# A nanobody against the helical face of FliS

The target was the flagellar export chaperone FliS from Oscillospiraceae: MNESSSLIARYQEESIRTLSKGELILRLYDEVLKNLKYACRLFRDGNAQAAKKCTGKCRKILNYLIVILDRKYRLAEPLSRIYSYLIGQIIKANATGDTAGLERAVPQLEELRDAWAQSIKSIRIRGGEGRRNVGT

The starting binder was a nanobody (VHH): DVQLVESGGGLVQAGGSLRLSCAASGFTFTNGWLYWGRQAPGKGREWVSGINDKLGFTYYADSVKGRFTISRDNAKNTLYLQMNNLKPEDTALYYCARLQLRPGLELYWGQGTQVTVSS

Co-folded model of the target and the binder:
Amino acid sequence: MNESSSLIARYQEESIRTLSKGELILRLYDEVLKNLKYACRLFRDGNAQAAKKCTGKCRKILNYLIVILDRKYRLAEPLSRIYSYLIGQIIKANATGDTAGLERAVPQLEELRDAWAQSIKSIRIRGGEGRRNVGT
Amino acid sequence: DVQLVESGGGLVQAGGSLRLSCAASGFTFTNGWLYWGRQAPGKGREWVSGINDKLGFTYYADSVKGRFTISRDNAKNTLYLQMNNLKPEDTALYYCARLQLRPGLELYWGQGTQVTVSS
Repeated sequence: MNESSSLIARYQEESIRTLSKGELILRLYDEVLKNLKYACRLFRDGNAQAAKKCTGKCRKILNYLIVILDRKYRLAEPLSRIYSYLIGQIIKANATGDTAGLERAVPQLEELRDAWAQSIKSIRIRGGEGRRNVGT
Repeated sequence: DVQLVESGGGLVQAGGSLRLSCAASGFTFTNGWLYWGRQAPGKGREWVSGINDKLGFTYYADSVKGRFTISRDNAKNTLYLQMNNLKPEDTALYYCARLQLRPGLELYWGQGTQVTVSS
């Protein structure tokens, strides 16, 4: 099993045992962001082989994020399109060494990650603070 | 208070064109994720197009590719959808939407503007 497949398998097991689905998503975002940043530095340093290993991990994680989206979730299509766009930017960077698209995407993905984290925190607070209107 | 107000809808013959506008009120469009959606009578909502200028990101549903163009004018705080070669199947209530990132991940949309394409 290659490194990216092993990472996804570990995250699936953690989701089953300890992590909520929301926390799994946040960890996957963090891993994508870490590897995108490393890849951009490695491309700038002329180490395309190492950079492609980092972007390869990102591609596998982004594909996994697309697969696990609940099709009934109202943001599923917008998010799926964002993830597909990022995969396209990775493919372009791997082919050309031009990281401009990835570098622009990193701050936007950081904002999306933080928005996701805040939404998960808000849901837990409302659910944990004695919300009585379950089912009504 | 945040509002999105669509305009530019109407009745048009098949093959015709319309340009929809979406003006923001109570906030300024920034580096954000903006979308057009539509809902035809008796059908669920469908995403039509999306844009993020900072990323150079655009997308179009397969049913509208090559006919519709999304754009924005930051000086006017306005999102546009240029719709060409309209078909009766494009008849729907069209609404713009903003992916709100603060305080958390939320989708905000306007009331919509009606587009009716006669055959």

The site was largely helical, with hydrophobic FliS residues such as Leu75, Ile82, Tyr85, Ala115 and Trp116 interspersed with polar Arg81, Gln108 and Glu111. The nanobody's CDR1 loop lay over FliS Pro78 and Ile82, CDR2 around Tyr85, and CDR3 across Leu75 and Ala115.

Numbering is sequential along each chain, and residues below belong to the nanobody unless assigned to FliS. Every structure and outcome here was computed, and none was measured. Each round was compared with the reference, the best design up to that point.

## Round 1

The variant carried asparagine in place of both Leu34 (CDR1) and Lys54 (CDR2), and glycine in place of Pro103 (CDR3). Leu34 had no lasting target contact, Lys54 grazed FliS Arg104 and Gln108, and Pro103 grazed FliS Gln118.

The variant was predicted to bind about as tightly as the starting design, which remained the reference. The new residues touched no more than the old ones, and added packing of Leu101 against FliS Leu112 brought no net benefit.

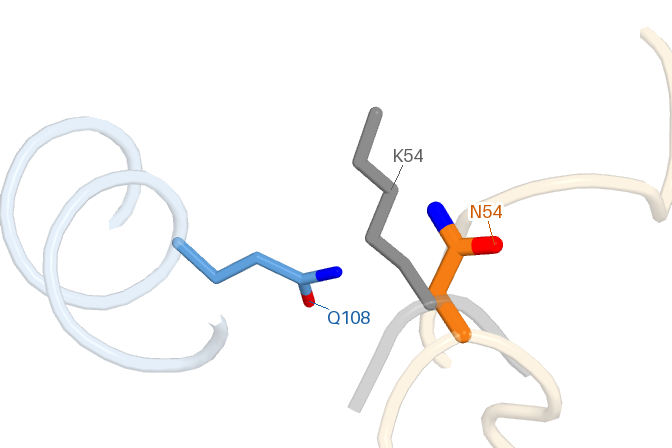
Asparagine in place of Lys54 near FliS Gln108, with the old side chain gray, the new one orange and target residues blue. Dashes in these pictures mark polar contacts in a single prediction; only those that persist from model to model count as bonds in the text.

## Round 2

CDR3 received methionine in place of both Gly104 and Glu106, and histidine in place of Leu105. Gly104 had only brushed the target, while Glu106 formed a salt bridge with FliS Arg74. Leu105 nestled against FliS Leu75, Ala115 and Trp116, its backbone hydrogen-bonded to FliS Ala115 and Ser119.

The mutations greatly destabilized the modelled complex, and no reliable pose emerged. Polar histidine may have suited the hydrophobic patch poorly, although its effect was not isolated.

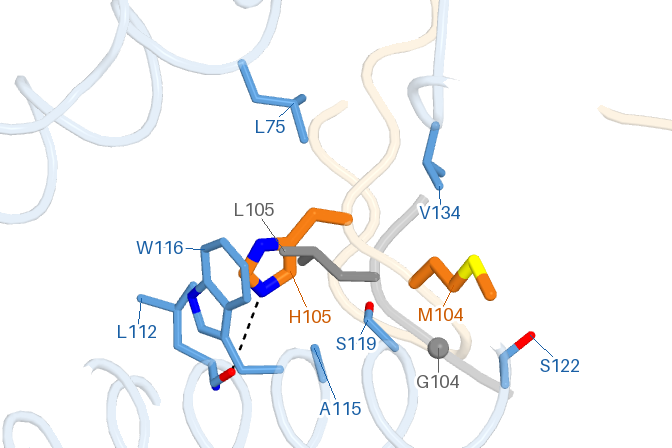
Histidine in place of Leu105 and methionine in place of Gly104, near FliS Leu75, Ala115, Trp116 and Ser119.

## Round 3

This round put phenylalanine in place of Trp33, arginine in place of Lys54 and valine in place of Leu105. Trp33, in CDR1, had rested on FliS Ile82, Lys54 lay at the rim, and Leu105 covered the patch around FliS Trp116.

Predicted binding fell far short of the reference. With no dependable pose, contacts offered no explanation, but the shorter, β-branched valine may have failed to span the patch.

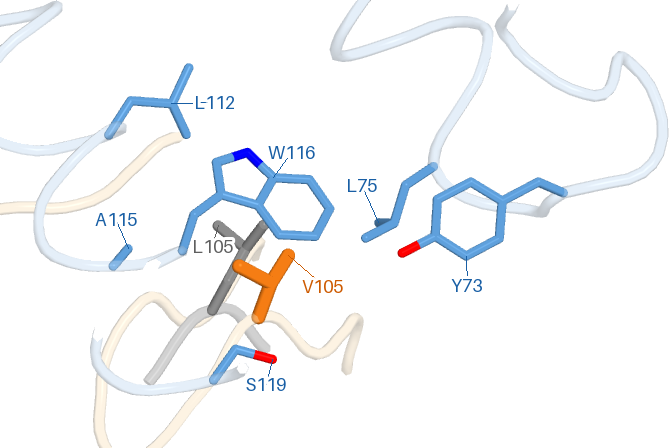
Valine in place of Leu105, near FliS Leu75, Leu112, Ala115 and Trp116.

## Round 4

Asparagine in place of Lys54 and glycine in place of Pro103 were tried with Leu34 retained. The old residues had merely skimmed FliS Arg104, Gln108 and Gln118.

This variant was predicted to bind more tightly and became the reference. The pose shifted, the Gly103 backbone hydrogen-bonded to FliS Gln118, and Leu101 reached FliS Leu112, although Glu106 lost its salt bridge. Glycine's flexibility plausibly let CDR3 settle against the helix. Comparison with round 1 indicated that asparagine at position 34 had cancelled the gain, perhaps by disturbing the nanobody's core.

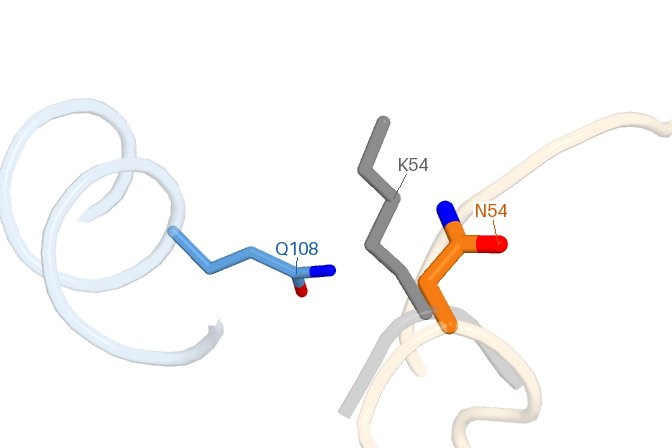
Asparagine in place of Lys54, beside FliS Gln108.

## Round 5

Glutamate was put in place of Leu55, and leucine in place of Gly104. Leu55, in CDR2, had lain against FliS Tyr85, Arg104, Ala105 and Gln108, with a backbone hydrogen bond to that tyrosine. The Gly104 backbone had bonded to FliS Gln118.

The pair strongly destabilized the predicted complex. In a shifted pose, Glu55 made no persistent contact, and Leu104 leaned on FliS Gln118 and Ser119 without the former hydrogen bond. The cost of burying a charge where leucine had fitted probably contributed.

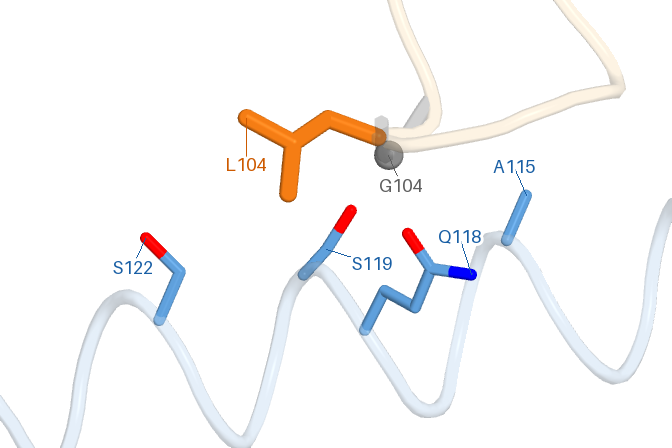
Leucine in place of Gly104, near FliS Ala115, Gln118, Ser119 and Ser122.

## Round 6

The mutations were glutamine in place of Tyr59 (CDR2) and tyrosine in place of Leu101 (CDR3). Tyr59 had rested against FliS Arg81, and Leu101 against FliS Glu111, Leu112 and Ala115.

In computed binding, the variant underperformed the reference. Tyr101 kept the same partners and Gln59 hydrogen-bonded to the backbone of FliS Arg81, but the pose moved. Despite gains elsewhere, Phe57 left that arginine and framework Trp47 left FliS Pro78. Aromatic rings pack well against arginine, so removing the ring at position 59 may have mattered, as may the added bulk at 101.

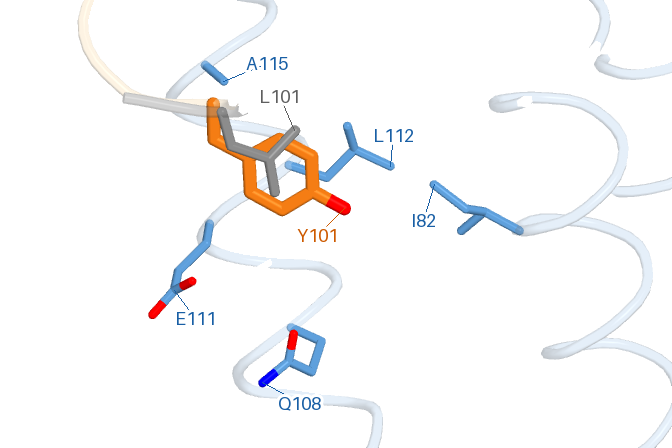
Tyrosine in place of Leu101, near FliS Glu111, Leu112 and Ala115.

## Round 7

The variant had phenylalanine in place of Trp33, aspartate in place of Asn54 and glutamate in place of Gly103. Trp33 had contacted FliS Ile82, Asn54 had brushed FliS Arg104 and Gln108, and the Gly103 backbone had bonded to FliS Gln118.

It was predicted to bind far less tightly than the reference and could not be placed reliably. The added negative charges or the loss of glycine's flexibility were possible causes.

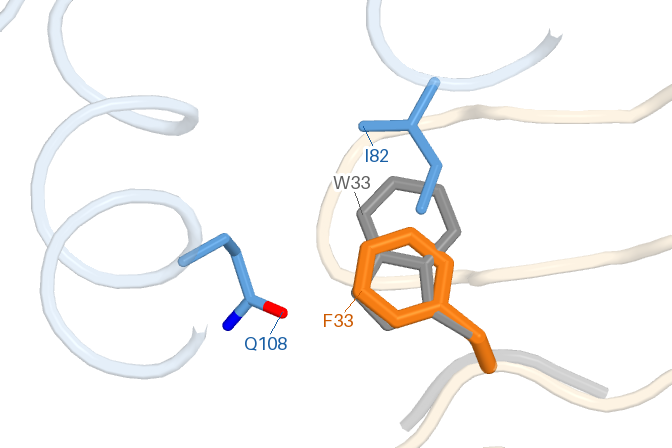
Phenylalanine in place of Trp33, near FliS Ile82 and Gln108.

## Round 8

Phenylalanine in place of Trp33 was combined with leucine in place of Thr58 (CDR2) and asparagine in place of Glu106. Trp33 had sat on FliS Ile82, Thr58 had no regular partner, and Glu106 by now only grazed FliS Val134.

Together they stabilized the modelled complex and were carried forward. Phe33 still covered FliS Ile82, while Leu58 and Asn106 touched the target only lightly. Nearby, Tyr35 hydrogen-bonded to the backbone of FliS Pro78, the Gly56 backbone bonded to FliS Tyr85, and Leu55 exchanged FliS Arg104 for Leu86. A smaller ring may have let its neighbors approach, though no mutation could be credited alone. Phenylalanine was evidently tolerable here, which cast suspicion on its companions in rounds 3 and 7.

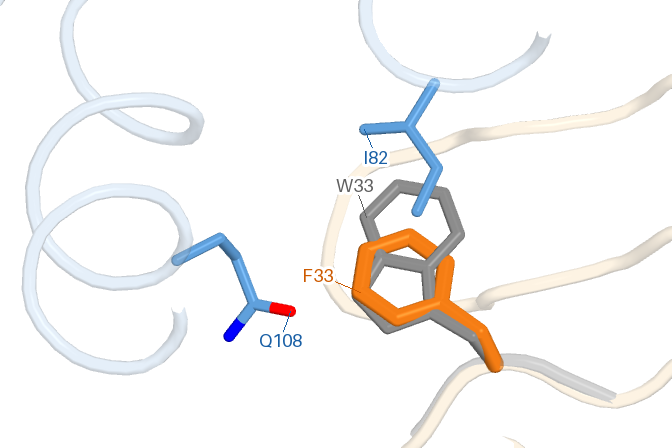
Phenylalanine in place of Trp33, with FliS Ile82 and Gln108 alongside.

## Round 9

CDR1 received isoleucine in place of Thr28 and serine in place of Thr30. Neither threonine had steadily engaged FliS.

Predicted binding roughly paralleled that of the reference, which was retained. The new side chains also stayed clear of the target, probably explaining the indifference.

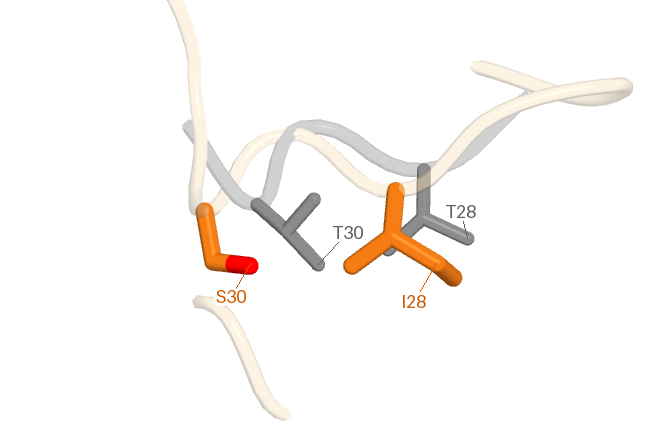
Isoleucine in place of Thr28 and serine in place of Thr30, with no FliS residue close enough to draw.

## Round 10

Asparagine went in place of Gly103, and phenylalanine in place of Leu105. Gly103 now only skimmed FliS Gln118, while Leu105 held FliS Leu75, Ala115 and Trp116 and made a backbone hydrogen bond to FliS Ser119.

The variant was expected to bind less tightly than the reference. Asn103 remained marginal, and Phe105 additionally reached FliS Leu79 but lost the hydrogen bond. The ring may have fitted less comfortably despite its reach, or asparagine may have restricted the loop.

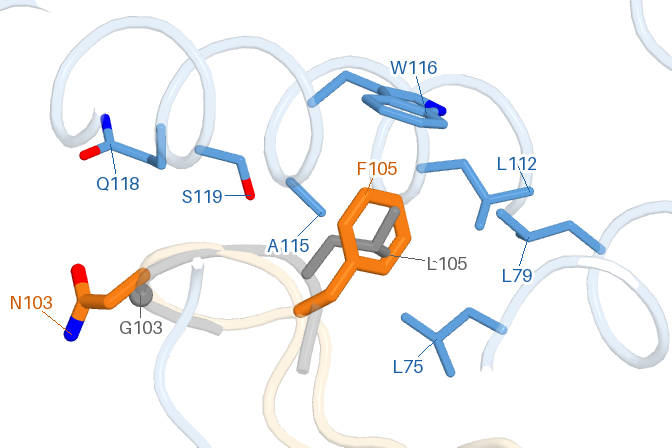
Phenylalanine in place of Leu105 and asparagine in place of Gly103, near FliS Leu75, Leu79, Trp116, Gln118 and Ser119.

## Round 11

Serine was introduced in place of Phe29 and Thr30 in CDR1 and Gln100 in CDR3. None had maintained contact with FliS.

The mutations stabilized the predicted complex, giving a new reference. The serines made no lasting contacts themselves. However, Asn31 gained hydrogen bonds to FliS Gln108 and Glu111, and the Asp53 backbone bonded to FliS Arg104, while Asn52 released FliS Gln108. The benefit was presumably indirect, through loop shape. Since Ser30 had appeared without benefit in round 9, positions 29 and 100 were the likelier contributors.

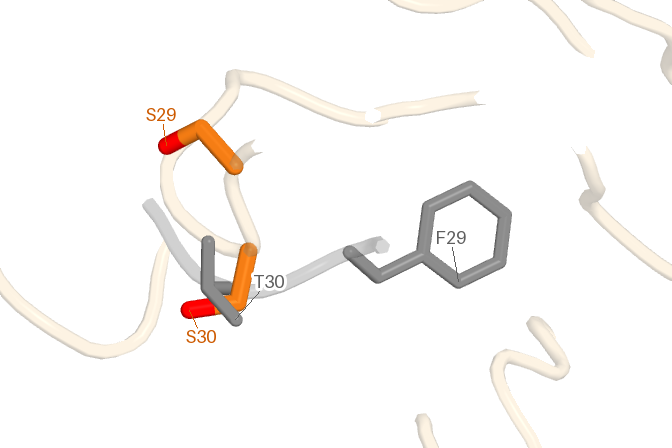
Serine in place of Phe29 and Thr30, with the old binder overlaid on the new pose and no FliS residue near enough to draw.

## Round 12

The variant carried glutamine in place of Asn54, isoleucine in place of Gly56 and tryptophan in place of Leu105. In CDR2, Asn54 had rested on FliS Gln108 and the Gly56 backbone had bonded to FliS Tyr85. Leu105 occupied its hydrophobic patch.

Computed binding lagged far behind the reference. Ile56 and Trp105 both touched more of the target, but Gln54 scarcely reached FliS Gln108, and the backbone bond at 105 moved from FliS Ser119 to Arg74. Asn31, Tyr35 and Asp53 lost hydrogen bonding. The extra bulk probably disrupted the surrounding polar fit.

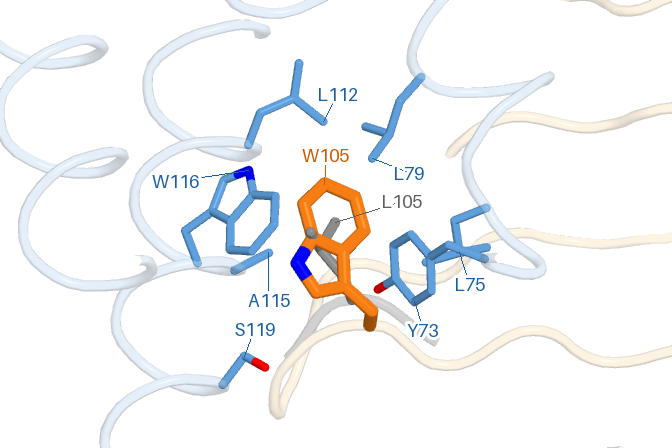
Tryptophan in place of Leu105, near FliS Leu75, Leu79, Leu112, Ala115 and Trp116.

## Round 13

This round put serine in place of Phe33, glutamate in place of Asp53 and isoleucine in place of Leu105. Phe33 had covered FliS Ile82 and Leu112, the Asp53 backbone had bonded to FliS Arg104, and Leu105 lay against FliS Leu75, Ala115 and Trp116.

The variant was predicted to bind much less tightly than the reference. Ile105 preserved leucine's contacts, but in the altered pose Ser33 hardly met FliS Ile82 and Glu53 disengaged. Loss of aromatic cover over a hydrophobic surface was a plausible cause.

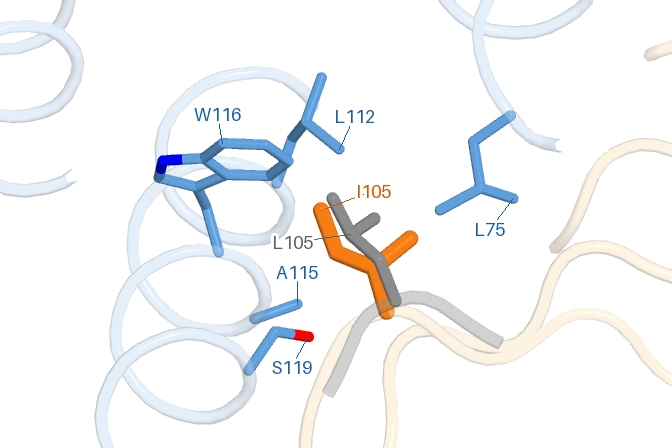
Isoleucine in place of Leu105, near FliS Leu75, Leu112, Ala115, Trp116 and Ser119.

## Round 14

Glutamine was put in place of Asn31, threonine in place of Tyr35 and histidine in place of Gly56. Asn31 had hydrogen-bonded to FliS Gln108 and Glu111, Tyr35 had both covered and bonded to FliS Pro78, and Gly56 had bonded to FliS Tyr85.

The combination severely destabilized the modelled complex. Gln31 and Thr35 found no steady partners, and His56 lay against FliS Arg104 without the backbone bond. Threonine was probably too short to replace tyrosine, while glutamine's extra length may have misplaced its amide.

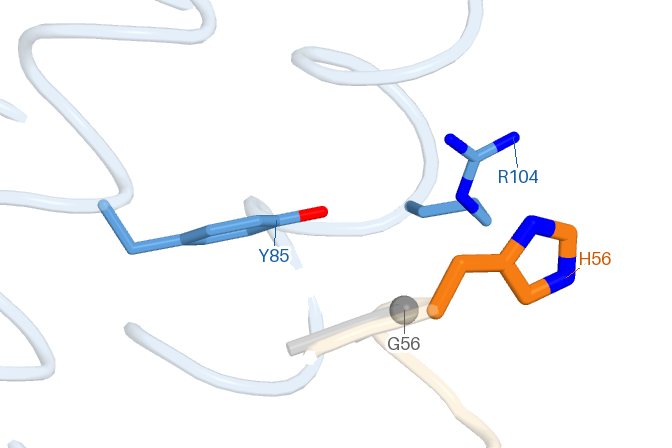
Histidine in place of Gly56, near FliS Tyr85 and Arg104.

## Round 15

The mutations were serine in place of Asn31, proline in place of Tyr35 and phenylalanine in place of Leu105. The old residues had engaged, respectively, FliS Gln108 and Glu111, FliS Pro78, and the patch around FliS Trp116.

The variant's predicted binding greatly underperformed the reference. The pose shifted, and although Phe105 retained leucine's contacts, including the bond to FliS Ser119, Pro35 lost touch and Ser31 offered only a backbone bond to FliS Gln108. Removing Tyr35 was again a likely cost, and proline may also have distorted the strand.

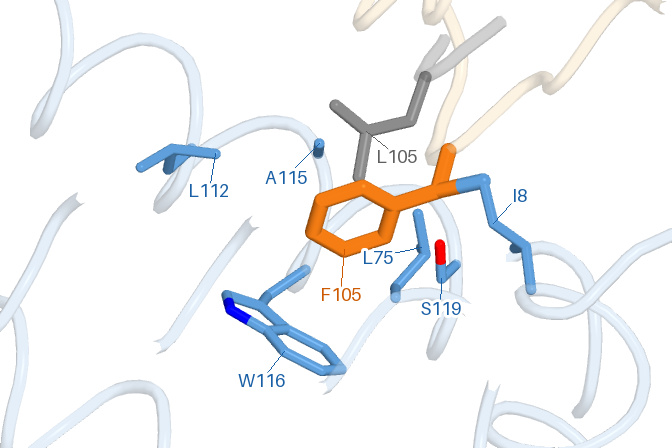
Phenylalanine in place of Leu105, near FliS Leu75, Leu112, Ala115, Trp116 and Ser119.

## Round 16

CDR2 received phenylalanine in place of Leu58 and lysine in place of Tyr59. Leu58 had grazed FliS Tyr85, while Tyr59 lay against FliS Arg81 and hydrogen-bonded to it.

The variant was predicted to bind far less tightly than the reference. Phe58 made no lasting contact, Lys59 turned to FliS Tyr85, and the displaced pose lost hydrogen bonds from Asn31 and Tyr35. As in round 6, removing the tyrosine may have loosened the hold around FliS Arg81, here perhaps aggravated by repulsion between positive charges.

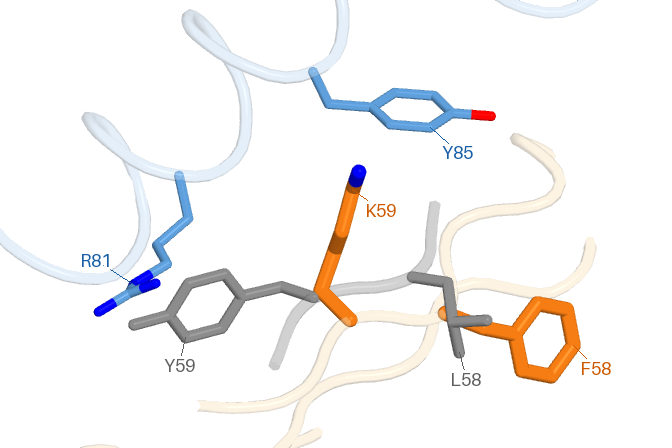
Lysine in place of Tyr59 and phenylalanine in place of Leu58, near FliS Arg81 and Tyr85.

## What FliS wanted from a binder

The best design came from round 11 and also carried the mutations of rounds 4 and 8. It had a confidently modelled interface and was predicted to bind far better than the start.

Its sequence was: DVQLVESGGGLVQAGGSLRLSCAASGFTSSNGFLYWGRQAPGKGREWVSGINDNLGFLYYADSVKGRFTISRDNAKNTLYLQMNNLKPEDTALYYCARLSLRGGLNLYWGQGTQVTVSS

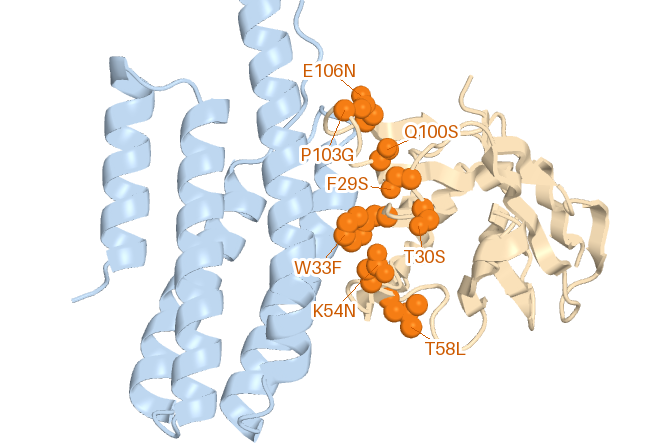
The whole final complex, with FliS pale blue, the nanobody pale orange and side chains differing from the start as orange spheres.

The predictions favored moderately sized hydrophobic side chains on the helices: Leu55 against FliS Tyr85 and Leu86, Leu101 against FliS Leu112 and Ala115, and Leu105 against FliS Leu75 and Trp116, supported by Leu99 and Leu107. Aromatic residues completed the surface, with Phe33 on FliS Ile82, Tyr35 and Trp47 on FliS Pro78, and Phe57 and Tyr59 on FliS Arg81. Around these, the models favored a short amide at position 31 for FliS Gln108 and Glu111, glycine at 56 and 103, and serines at loop positions that never held the target directly.

The predictions disfavored charge at 55, loss of the rings at 33, 35 and 59, bulk at 56, and every replacement tried for Leu105. Each of these came with other mutations, so individual blame remained an inference. Larger side chains that merely touched more of FliS did not compensate, in these models, for losing the surrounding hydrogen bonds.